# Reading a Helix-and-Loop Epitope: A Nanobody Case Study

The target was an EF-hand domain-containing protein from Rhodobacterales, and the binder was a nanobody. The site posed a mixed chemical problem. Helices offered greasy side chains, such as Leu32 and Ala35, beside charged ones, Glu15, Glu28 and Arg36, while a neighbouring loop presented Ser19, Pro20 and Thr21. A binder had to cover the greasy patches without stranding the charges.

Structures and outcomes alike were computed: each verdict on binding is a prediction drawn from a modelled interface, not a measurement. Mutations predicted to help were carried forward into the running best; all others were dropped. Residue numbers count along each chain.

Target sequence: MSYTEADIRIEALKELDASPTGTLTTAELITLLEARLSPTGQDAEILDDRSDTYFSQKVRNLVSHKDQSTSLQTRGLAIYNGDNESWTITDKGRAEVAALT

Starting nanobody: EVQLVESGGGLVQPGGSLRLSCTTSTSLLYLLLAGWYRQAPGKQRELVASILGSGSTNYADSMKGRFTISRDNARNTVFLEMNNLTTEDTAVYYCNALLSEGGGNSRWYWGQGTQVTVSS

Backbone model:
């Protein structure tokens, strides 16, 4: 299954909401999303340096694109902390996840 | 039902060391993420350390250099080694784990906690 960056924003927000403190590092998000979503096809292909797949790069793109109008941070759904490379869900983000069910 | 059991807590003098253990009733092969958290009276639960299934670790800033998270897959156990303890480390320590259950499913499990008291 291939996932768009929009799909990954939603799924990452769900992982943050379910997490013990509402905070997960990018590496933790990658691990949890890979396990739950089981990406296949192009998303499972390894990038040049063999440290990332296309899927894991899309998760890292949430950080690279954090200032875009569609991002979790600009929409006020989660806050990125560069000091420890983590995302923390906001109350608005939790409300957004609740609306999806 | 998967169970997590913490052990190794107790009373220790300032400057002392303890090793906490968190033994799971299932294989750590299914581990996605494990962590140690602590909660002192009147305070919010806070992360101490976490470890991914890959072995990568993460530490709260105040714990770096004093605490070490590790695991032993053969014993289905996650450890927290705590060194140079101070009275401010007094808290109930909890382990948790996110375990894969197959079919894209996973579930968080929590232990009951173990008390660590640092006092002279």
């Amino acid at each position: 299954m291939s996932y768009t960056e929009a799909d990954i924003r939603i799924e990452a927000l769900k992982e943050l909401d379910a997490s013990p403190t509402g905070t997960l590092t990018t590496a933790e998000l990658i691990t949890l999303l890979e396990a739950r979503l089981s990406p296949t096809g192009q998303d499972a292909e390894i990038l040049d340096d063999r440290s990332d797949t296309y899927f894991s790069q899309k998760v890292r793109n949430l950080v690279s694109h954090k200032d875009q109008s569609t991002s979790l941070q600009t929409r006020g759904l989660a806050i990125y902390n560069g000091d420890n490379e983590s995302w923390t869900i906001t109350d608005k983000g939790r409300a957004e996840v609740a609306a999806l069910t | 039902e998967v169970q997590l059991v913490e052990s190794g807590g107790g009373l220790v003098q300032p400057g002392g060391s303890l090793r906490l253990s968190c033994t799971t009733s299932t294989s750590l092969l299914y581990l996605l993420l494990a962590g140690w958290y602590r909660q002192a009276p009147g305070k919010q639960r806070e992360l101490v350390a976490s470890i991914l299934g890959s072995g990568s670790t993460n530490y709260a800033d105040s714990m770096k250099g004093r605490f070490t998270i590790s695991r032993d897959n053969a014993r289905n156990t996650v450890f927290l080694e705590m060194n140079n303890l101070t009275t401010e480390d007094t808290a109930v320590y909890y382990c948790n784990a996110l375990l894969s259950e197959g079919g894209g499913n996973s579930r968080w499990y929590w232990g009951q906690g173990t008390q660590v008291t640092v006092s002279s």

In the starting model, the binder's Leu33 and Leu52 lay against the helices, Ser50 hydrogen-bonded to the target's Glu28, and Trp108 sat on the loop.

## 1. Asn96Thr and Ser106Asn

Both positions lie in CDR3. Asn96 only grazed the target's Pro20, and Ser106 had no steady contact. Probably, the pair left the binder binding the target more tightly, and both mutations were carried forward. Asn106 now lightly touched the target's Leu32, Ala35 and Arg36, while Thr96 touched nothing steadily. Framework Arg45 also gained a hydrogen bond to the backbone of Pro20. Asn's longer polar side chain may have helped, but the two changes were not separated.

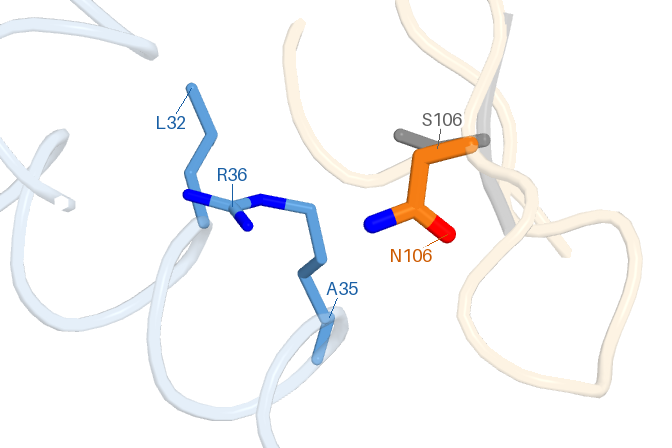
Close-up of Ser106Asn, with the old side chain in gray, the new one in orange and the target's Leu32, Ala35 and Arg36 in blue. The close-ups each come from a single predicted structure, whose polar contacts are dashed; some don't hold up in repeat predictions, and the text doesn't count them.

## 2. Gly104Ser and Trp108Tyr

Again both sites were in CDR3. Gly104 grazed the target's Arg36, and Trp108 packed against Ser19 and Pro20. Carrying both mutations, the binder formed a predicted interaction with the target stronger than that of the running best, so both stayed. Ser104 still only grazed Arg36, whereas Tyr108 kept the loop contacts and added Ala18. A smaller aromatic ring with a polar hydroxyl may suit this loop, though Gly104Ser could have contributed.

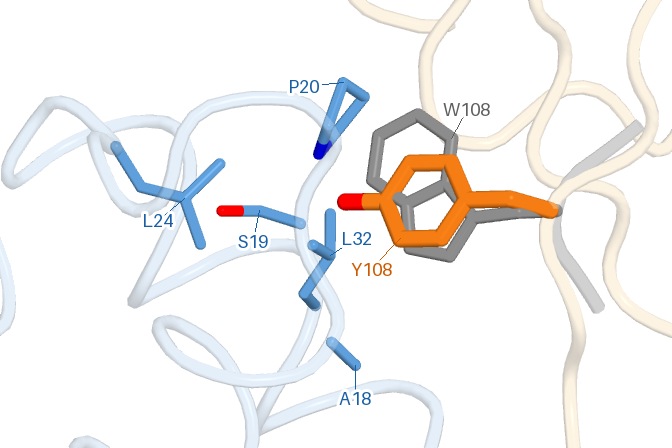
Close-up of Trp108Tyr beside the target's Ala18, Ser19, Pro20, Leu24 and Leu32.

## 3. Asn58Tyr and Tyr108His

In CDR2, Asn58 lightly touched the target's Thr25 and Glu28; Tyr108 packed on Ala18, Ser19 and Pro20. The double mutation was expected to weaken binding greatly, and it was dropped. The model gave no reliable placement, so the new contacts cannot be read. His is smaller and more polar than Tyr, which may have cost packing on the loop, but the bulkier residue at 58 is equally open to blame.

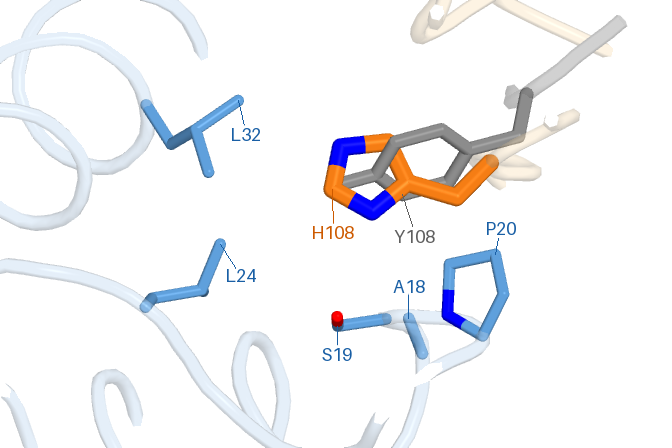
Close-up of Tyr108His beside the target's Ala18, Ser19, Pro20, Leu24 and Leu32.

## 4. Thr96Asn and Tyr108Trp

This round restored two starting residues. Thr96 had no steady contact, and Tyr108 covered Ala18, Ser19 and Pro20. Against the running best, the pair was predicted to leave the binder a poorer binder. Trp108 now packed on Pro20 alone, while Asn96 merely grazed it. The larger ring apparently fitted the loop less well, although the change at 96 came with it.

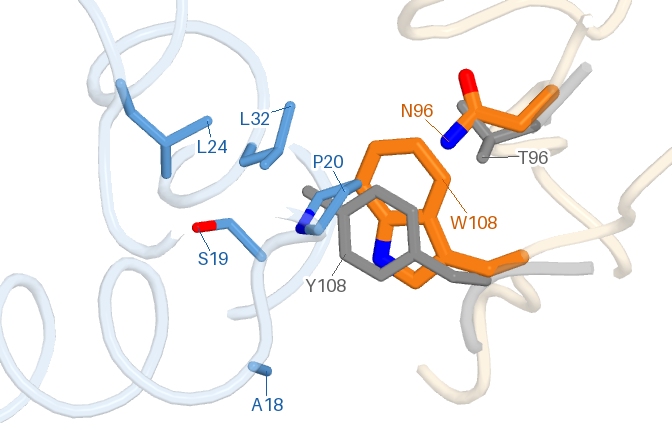
Close-up of Tyr108Trp and Thr96Asn beside the target's Ala18, Ser19, Pro20, Leu24 and Leu32.

## 5. Leu52Asp and Tyr108Ile

Leu52, in CDR2, packed against the target's Ala27, Glu28 and Thr31; Tyr108 held the loop. Probably, the two mutations left the binder binding the target much less tightly. No trustworthy pose emerged. Asp would place a negative charge near Glu28, also negative, and that repulsion is a likely part of the loss. The share owed to Ile108 remained unknown.

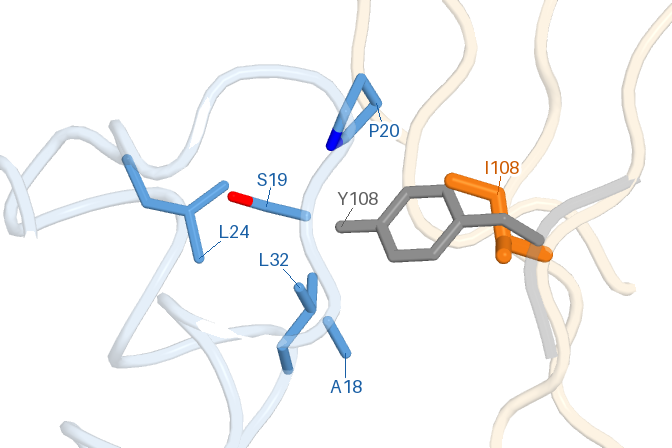
Close-up of Tyr108Ile, laid onto the earlier design's pose, with the target's Ala18, Ser19, Pro20, Leu24 and Leu32.

## 6. Leu52Thr

This single mutation tested the same CDR2 position, where Leu52 rested on Ala27, Glu28 and Thr31. Carrying Leu52Thr, the binder formed a predicted interaction with the target far weaker than that of the running best. Thr52 still packed on Glu28 but lost Ala27 and Thr31. Thr is shorter and more polar than Leu, so it probably covered less of the greasy helix surface.

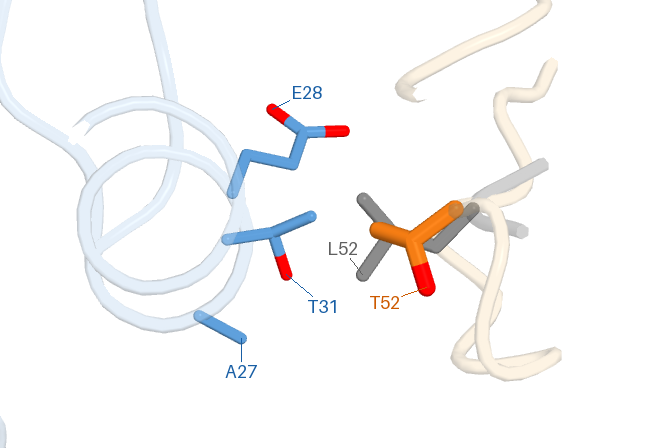
Close-up of Leu52Thr beside the target's Ala27, Glu28 and Thr31.

## 7. Leu32Ile and Leu33Tyr

Both residues sit in CDR1. The binder's Leu32 packed on the target's Ala35, and its Leu33 on the target's Glu28 and Leu32. The pair was expected to improve binding, and both mutations were carried forward. Ile32 kept Ala35; Tyr33 kept Glu28 but not Leu32. Asn106 now packed on Arg36 as well. Tyr may suit the polar edge near Glu28 better than Leu, but the pair was tested only together.

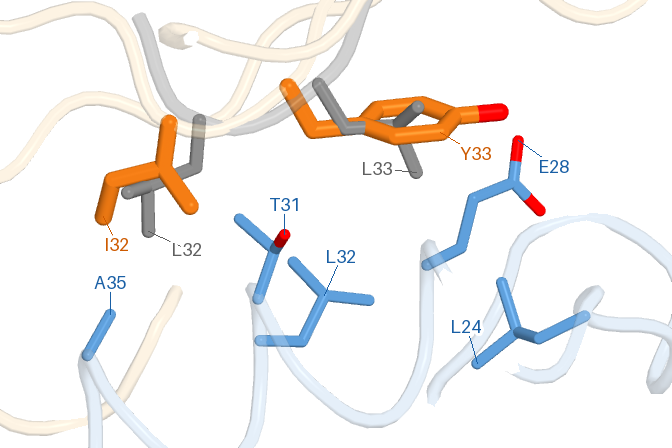
Close-up of Leu32Ile and Leu33Tyr beside the target's Leu24, Glu28, Thr31, Leu32 and Ala35.

## 8. Ile32Asn and Asn106Phe

Ile32 packed on the target's Ala35, and Asn106 on Arg36. Against the running best, this double mutation was predicted to leave the binder a much poorer binder. The pose could not be trusted. Asn at 32 would set a polar group against greasy Ala35, a plausible cost, yet Phe106 changed another contact at the same time.

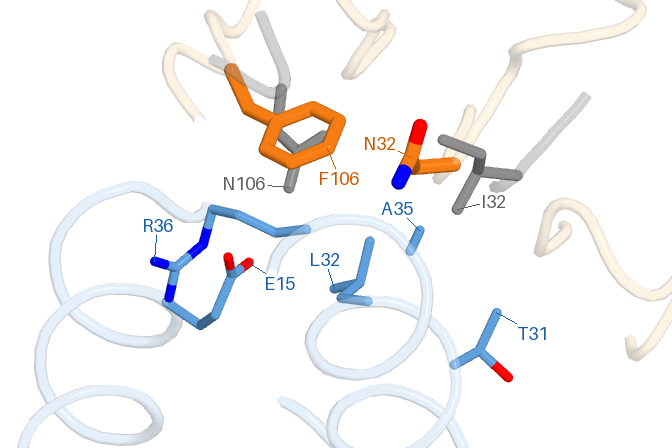
Close-up of Asn106Phe and Ile32Asn beside the target's Glu15, Thr31, Leu32, Ala35 and Arg36.

## 9. Ser50Asp and Tyr108Ser

Ser50, in CDR2, hydrogen-bonded to the target's Glu28, while Tyr108 packed on Ala18, Ser19 and Pro20. Probably, the combination left the binder binding the target much less tightly. Again there was no dependable placement. Asp50 would bring like charge towards Glu28, and Ser108 would surrender the aromatic ring; either change could account for the drop.

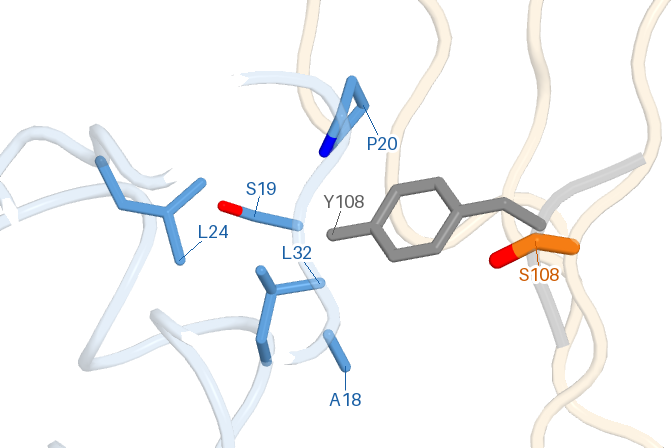
Close-up of Tyr108Ser, laid onto the earlier design's pose, with the target's Ala18, Ser19, Pro20, Leu24 and Leu32.

## 10. Ile32Tyr and Tyr108Ile

Ile32 rested on the target's Ala35, and Tyr108 on the Ala18 to Pro20 stretch. Carrying both mutations, the binder formed a predicted interaction with the target far weaker than that of the running best. The modelled arrangement was too uncertain to interpret. Ile108 lacks Tyr's ring and hydroxyl, a possible cause, while the bulk of Tyr32 may also have interfered.

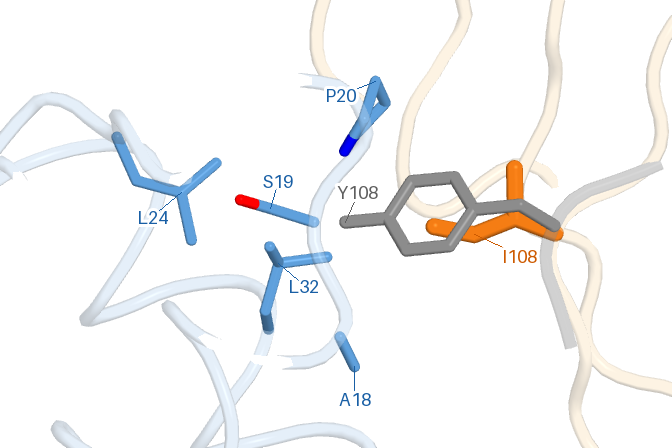
Close-up of Tyr108Ile, laid onto the earlier design's pose, with the target's Ala18, Ser19, Pro20, Leu24 and Leu32.

## 11. Leu52Asn and Asn106Glu

Leu52 covered the target's Ala27, Glu28 and Thr31; Asn106 packed on Arg36. The pair was expected to weaken binding greatly. No pose was firm enough to show new contacts. Polar Asn52 would be a poor substitute for greasy Leu. A negative Glu106 might have been thought to suit positive Arg36, but any such gain did not rescue the design.

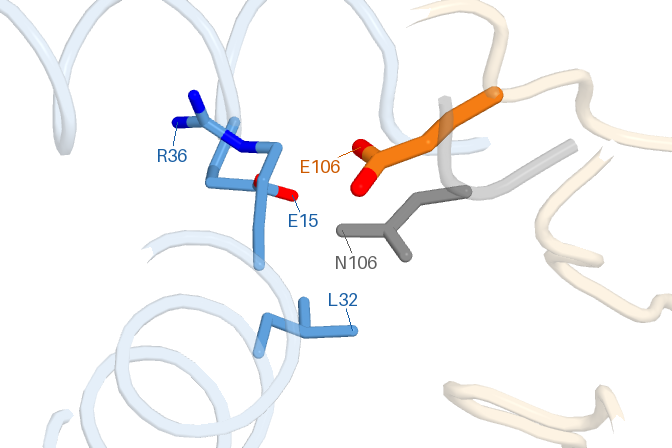
Close-up of Asn106Glu beside the target's Glu15, Leu32 and Arg36.

## 12. Tyr33Ser and Asn106Tyr

Tyr33 packed on the target's Glu28, and Asn106 on Arg36. Against the running best, the two mutations were predicted to leave the binder a much poorer binder. Ser33 hydrogen-bonded to Glu28, and Tyr106 to Glu15 while packing on the target's Leu32. But the whole pose shifted: Ile32 lost Ala35, Tyr37 lost Pro20 and Ser50 lost its bond to Glu28. Binder residues Leu47 and Asn58 instead reached the target's Asn84. The new polar contacts apparently did not repay those losses.

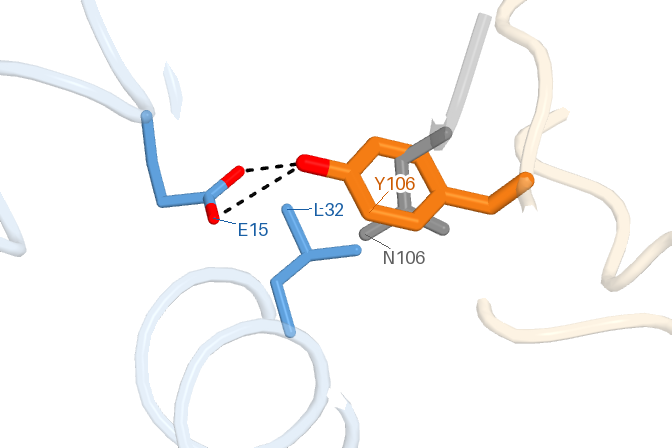
Close-up of Asn106Tyr, with the old binder laid onto the new pose, beside the target's Glu15 and Leu32.

## 13. Leu52Ile and Tyr108Phe

These were conservative changes at two contact positions: Leu52 on Ala27, Glu28 and Thr31, and Tyr108 on Ala18, Ser19 and Pro20. Probably, together they left the binder binding the target much less tightly. The placement was unreliable. Phe108 keeps the ring but drops the hydroxyl, hinting that the polar group matters; Ile52, greasy but differently shaped, may be responsible instead.

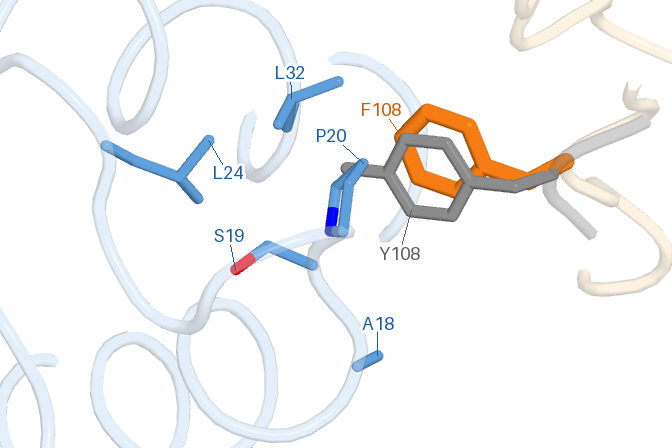
Close-up of Tyr108Phe, laid onto the earlier design's pose, with the target's Ala18, Ser19, Pro20, Leu24 and Leu32.

## 14. Ser50Thr

Here Ser50, hydrogen-bonded to the target's Glu28, was changed alone. Carrying Ser50Thr, the binder formed a predicted interaction with the target far weaker than that of the running best. No confident contacts could be assigned. Thr retains a hydroxyl, so the ability to hydrogen-bond was not enough; its extra methyl group may have been too bulky here.

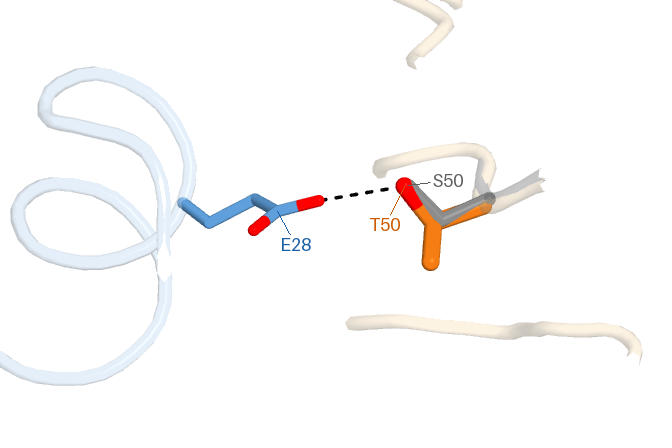
Close-up of Ser50Thr beside the target's Glu28.

## 15. Leu98Val

Leu98, in CDR3, packed on the target's Leu32. Leu98Val, made alone, was expected to improve binding, and it was carried forward. Val98 kept the same contact. Around it, Asn106 gained a hydrogen bond to the backbone of the target's Leu32 and packed on that residue, while Arg45 packed on Pro20. The smaller greasy side chain may have let its neighbours settle closer.

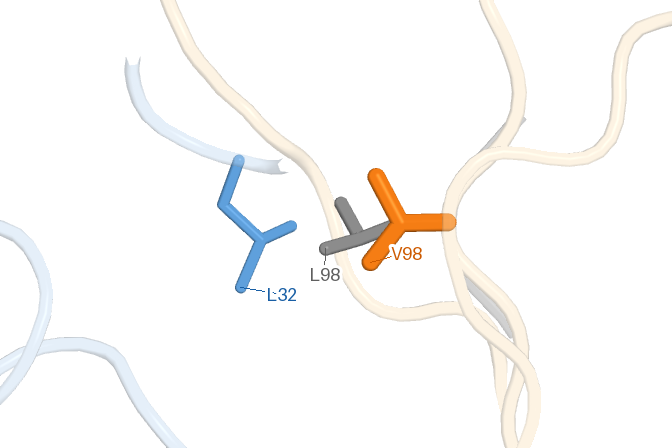
Close-up of Leu98Val beside the target's Leu32.

## 16. Tyr108Met

Tyr108, now packed on the target's Ser19 and Pro20, was changed alone. Against the running best, Tyr108Met was predicted to leave the binder a much poorer binder. The model offered no reliable view of Met108. Met is greasy and fairly large but has neither ring nor hydroxyl, so bulk alone probably does not satisfy this loop.

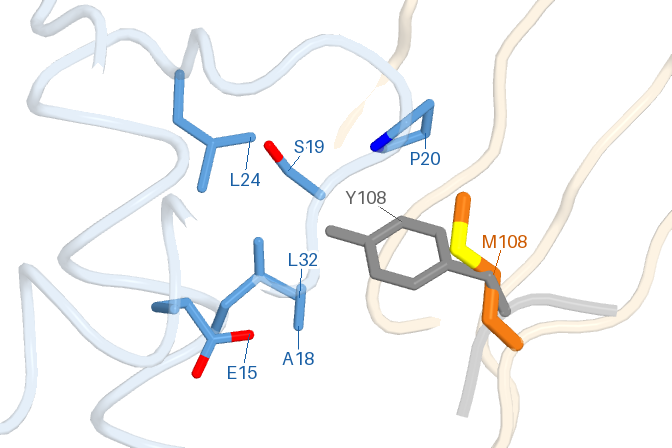
Close-up of Tyr108Met, laid onto the earlier design's pose, with the target's Glu15, Ala18, Ser19, Pro20, Leu24 and Leu32.

## 17. Ser104Tyr and Tyr108Arg

Ser104 grazed the target's Arg36, and Tyr108 packed on Ser19 and Pro20. Probably, the pair left the binder binding the target much less tightly. The pose was again unreadable. Arg108 would replace an aromatic ring with a flexible charged chain, a likely loss against Pro20, although the added bulk at 104 may have mattered too.

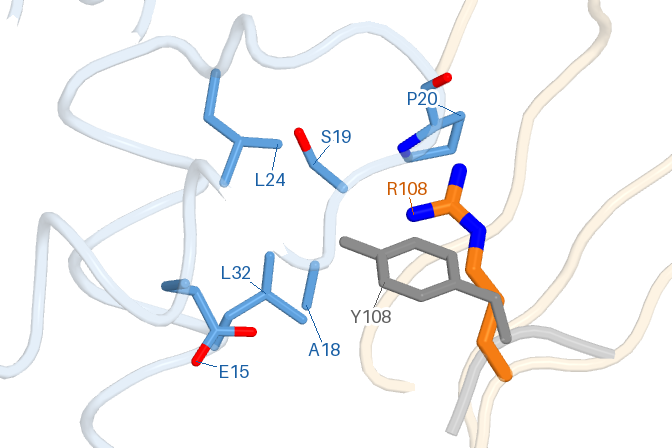
Close-up of Tyr108Arg, laid onto the earlier design's pose, with the target's Glu15, Ala18, Ser19, Pro20, Leu24 and Leu32.

## 18. Asn106Phe and Tyr108Trp

Asn106 hydrogen-bonded to the target's Glu15 and to the backbone of Leu32; Tyr108 packed on Ser19 and Pro20. Carrying both mutations, the binder formed a predicted interaction with the target weaker than that of the running best. Trp108 gained a hydrogen bond to Glu15 and broader packing, and Phe106 packed on Ala35 and Arg36. Yet Phe106 could not replace Asn's polar bonds, and Leu52 lost Ala27. Wider contact evidently did not guarantee a better prediction.

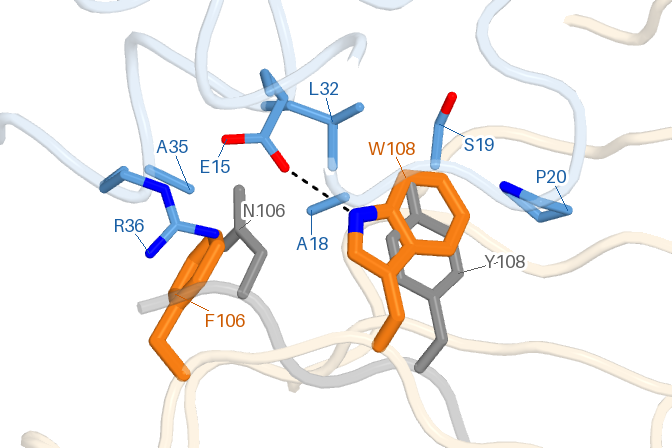
Close-up of Tyr108Trp and Asn106Phe beside the target's Glu15, Ala18, Ser19, Pro20, Leu32, Ala35 and Arg36.

## 19. Tyr108Ile

Tyr108, still packed on the target's Ser19 and Pro20, was replaced by Ile with nothing else altered. Tyr108Ile was expected to weaken binding greatly. No dependable contacts were modelled. As Ile is greasy but not aromatic and has no hydroxyl, the result supports a need for Tyr's particular chemistry.

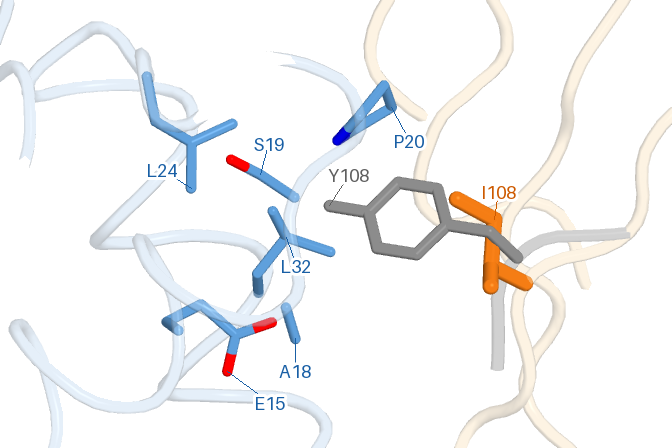
Close-up of Tyr108Ile, laid onto the earlier design's pose, with the target's Glu15, Ala18, Ser19, Pro20, Leu24 and Leu32.

## The best design

The best design overall was the one reached with Leu98Val, which also carried Leu32Ile, Leu33Tyr, Asn96Thr, Gly104Ser, Ser106Asn and Trp108Tyr. It was predicted to bind far better than the starting nanobody.

Final nanobody: EVQLVESGGGLVQPGGSLRLSCTTSTSLLYLIYAGWYRQAPGKQRELVASILGSGSTNYADSMKGRFTISRDNARNTVFLEMNNLTTEDTAVYYCTAVLSEGGSNNRYYWGQGTQVTVSS

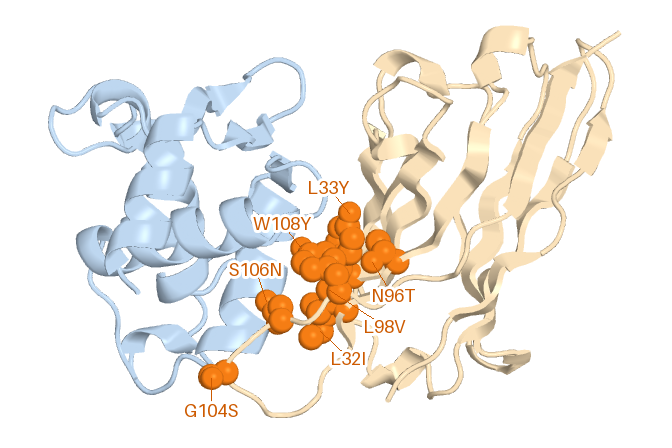
The whole final complex, with the target in pale blue, the binder in pale orange and the side chains that differ from the start as orange spheres.

## What this target wants from a binder

The predictions favor Tyr at binder position 108, against the target's Ser19 and Pro20. Met and Ile each failed there alone; Trp fared less badly, but only ever in company. At 52 they favor Leu, lying over Ala27, Glu28 and Thr31: Thr alone was costly, and Asp, Asn and Ile fell in mixed rounds. At 50 they favor small Ser, bonded to Glu28, over even the close relative Thr.

Val at 98 is favored over Leu against the target's Leu32, the clearest gain from a single change. Support for Ile32, Tyr33 and Asn106 is more tentative, since each was only tested alongside another mutation. Ile32 offers a greasy surface to Thr31, Leu32 and Ala35, Tyr33 packs on Glu28, and Asn106 makes polar bonds to Glu15 and the backbone of Leu32. Framework Tyr37, Arg45 and Trp110 complete the grip around Pro20, though none was varied.

The predictions advise against trading Tyr108 for a non-aromatic residue, shortening Leu52 or enlarging Ser50. Negative charge near Glu28 looks unwise too, though it was only tried in combination. Nor should new contacts be trusted by themselves: they count for little if the pose shifts or established contacts are lost.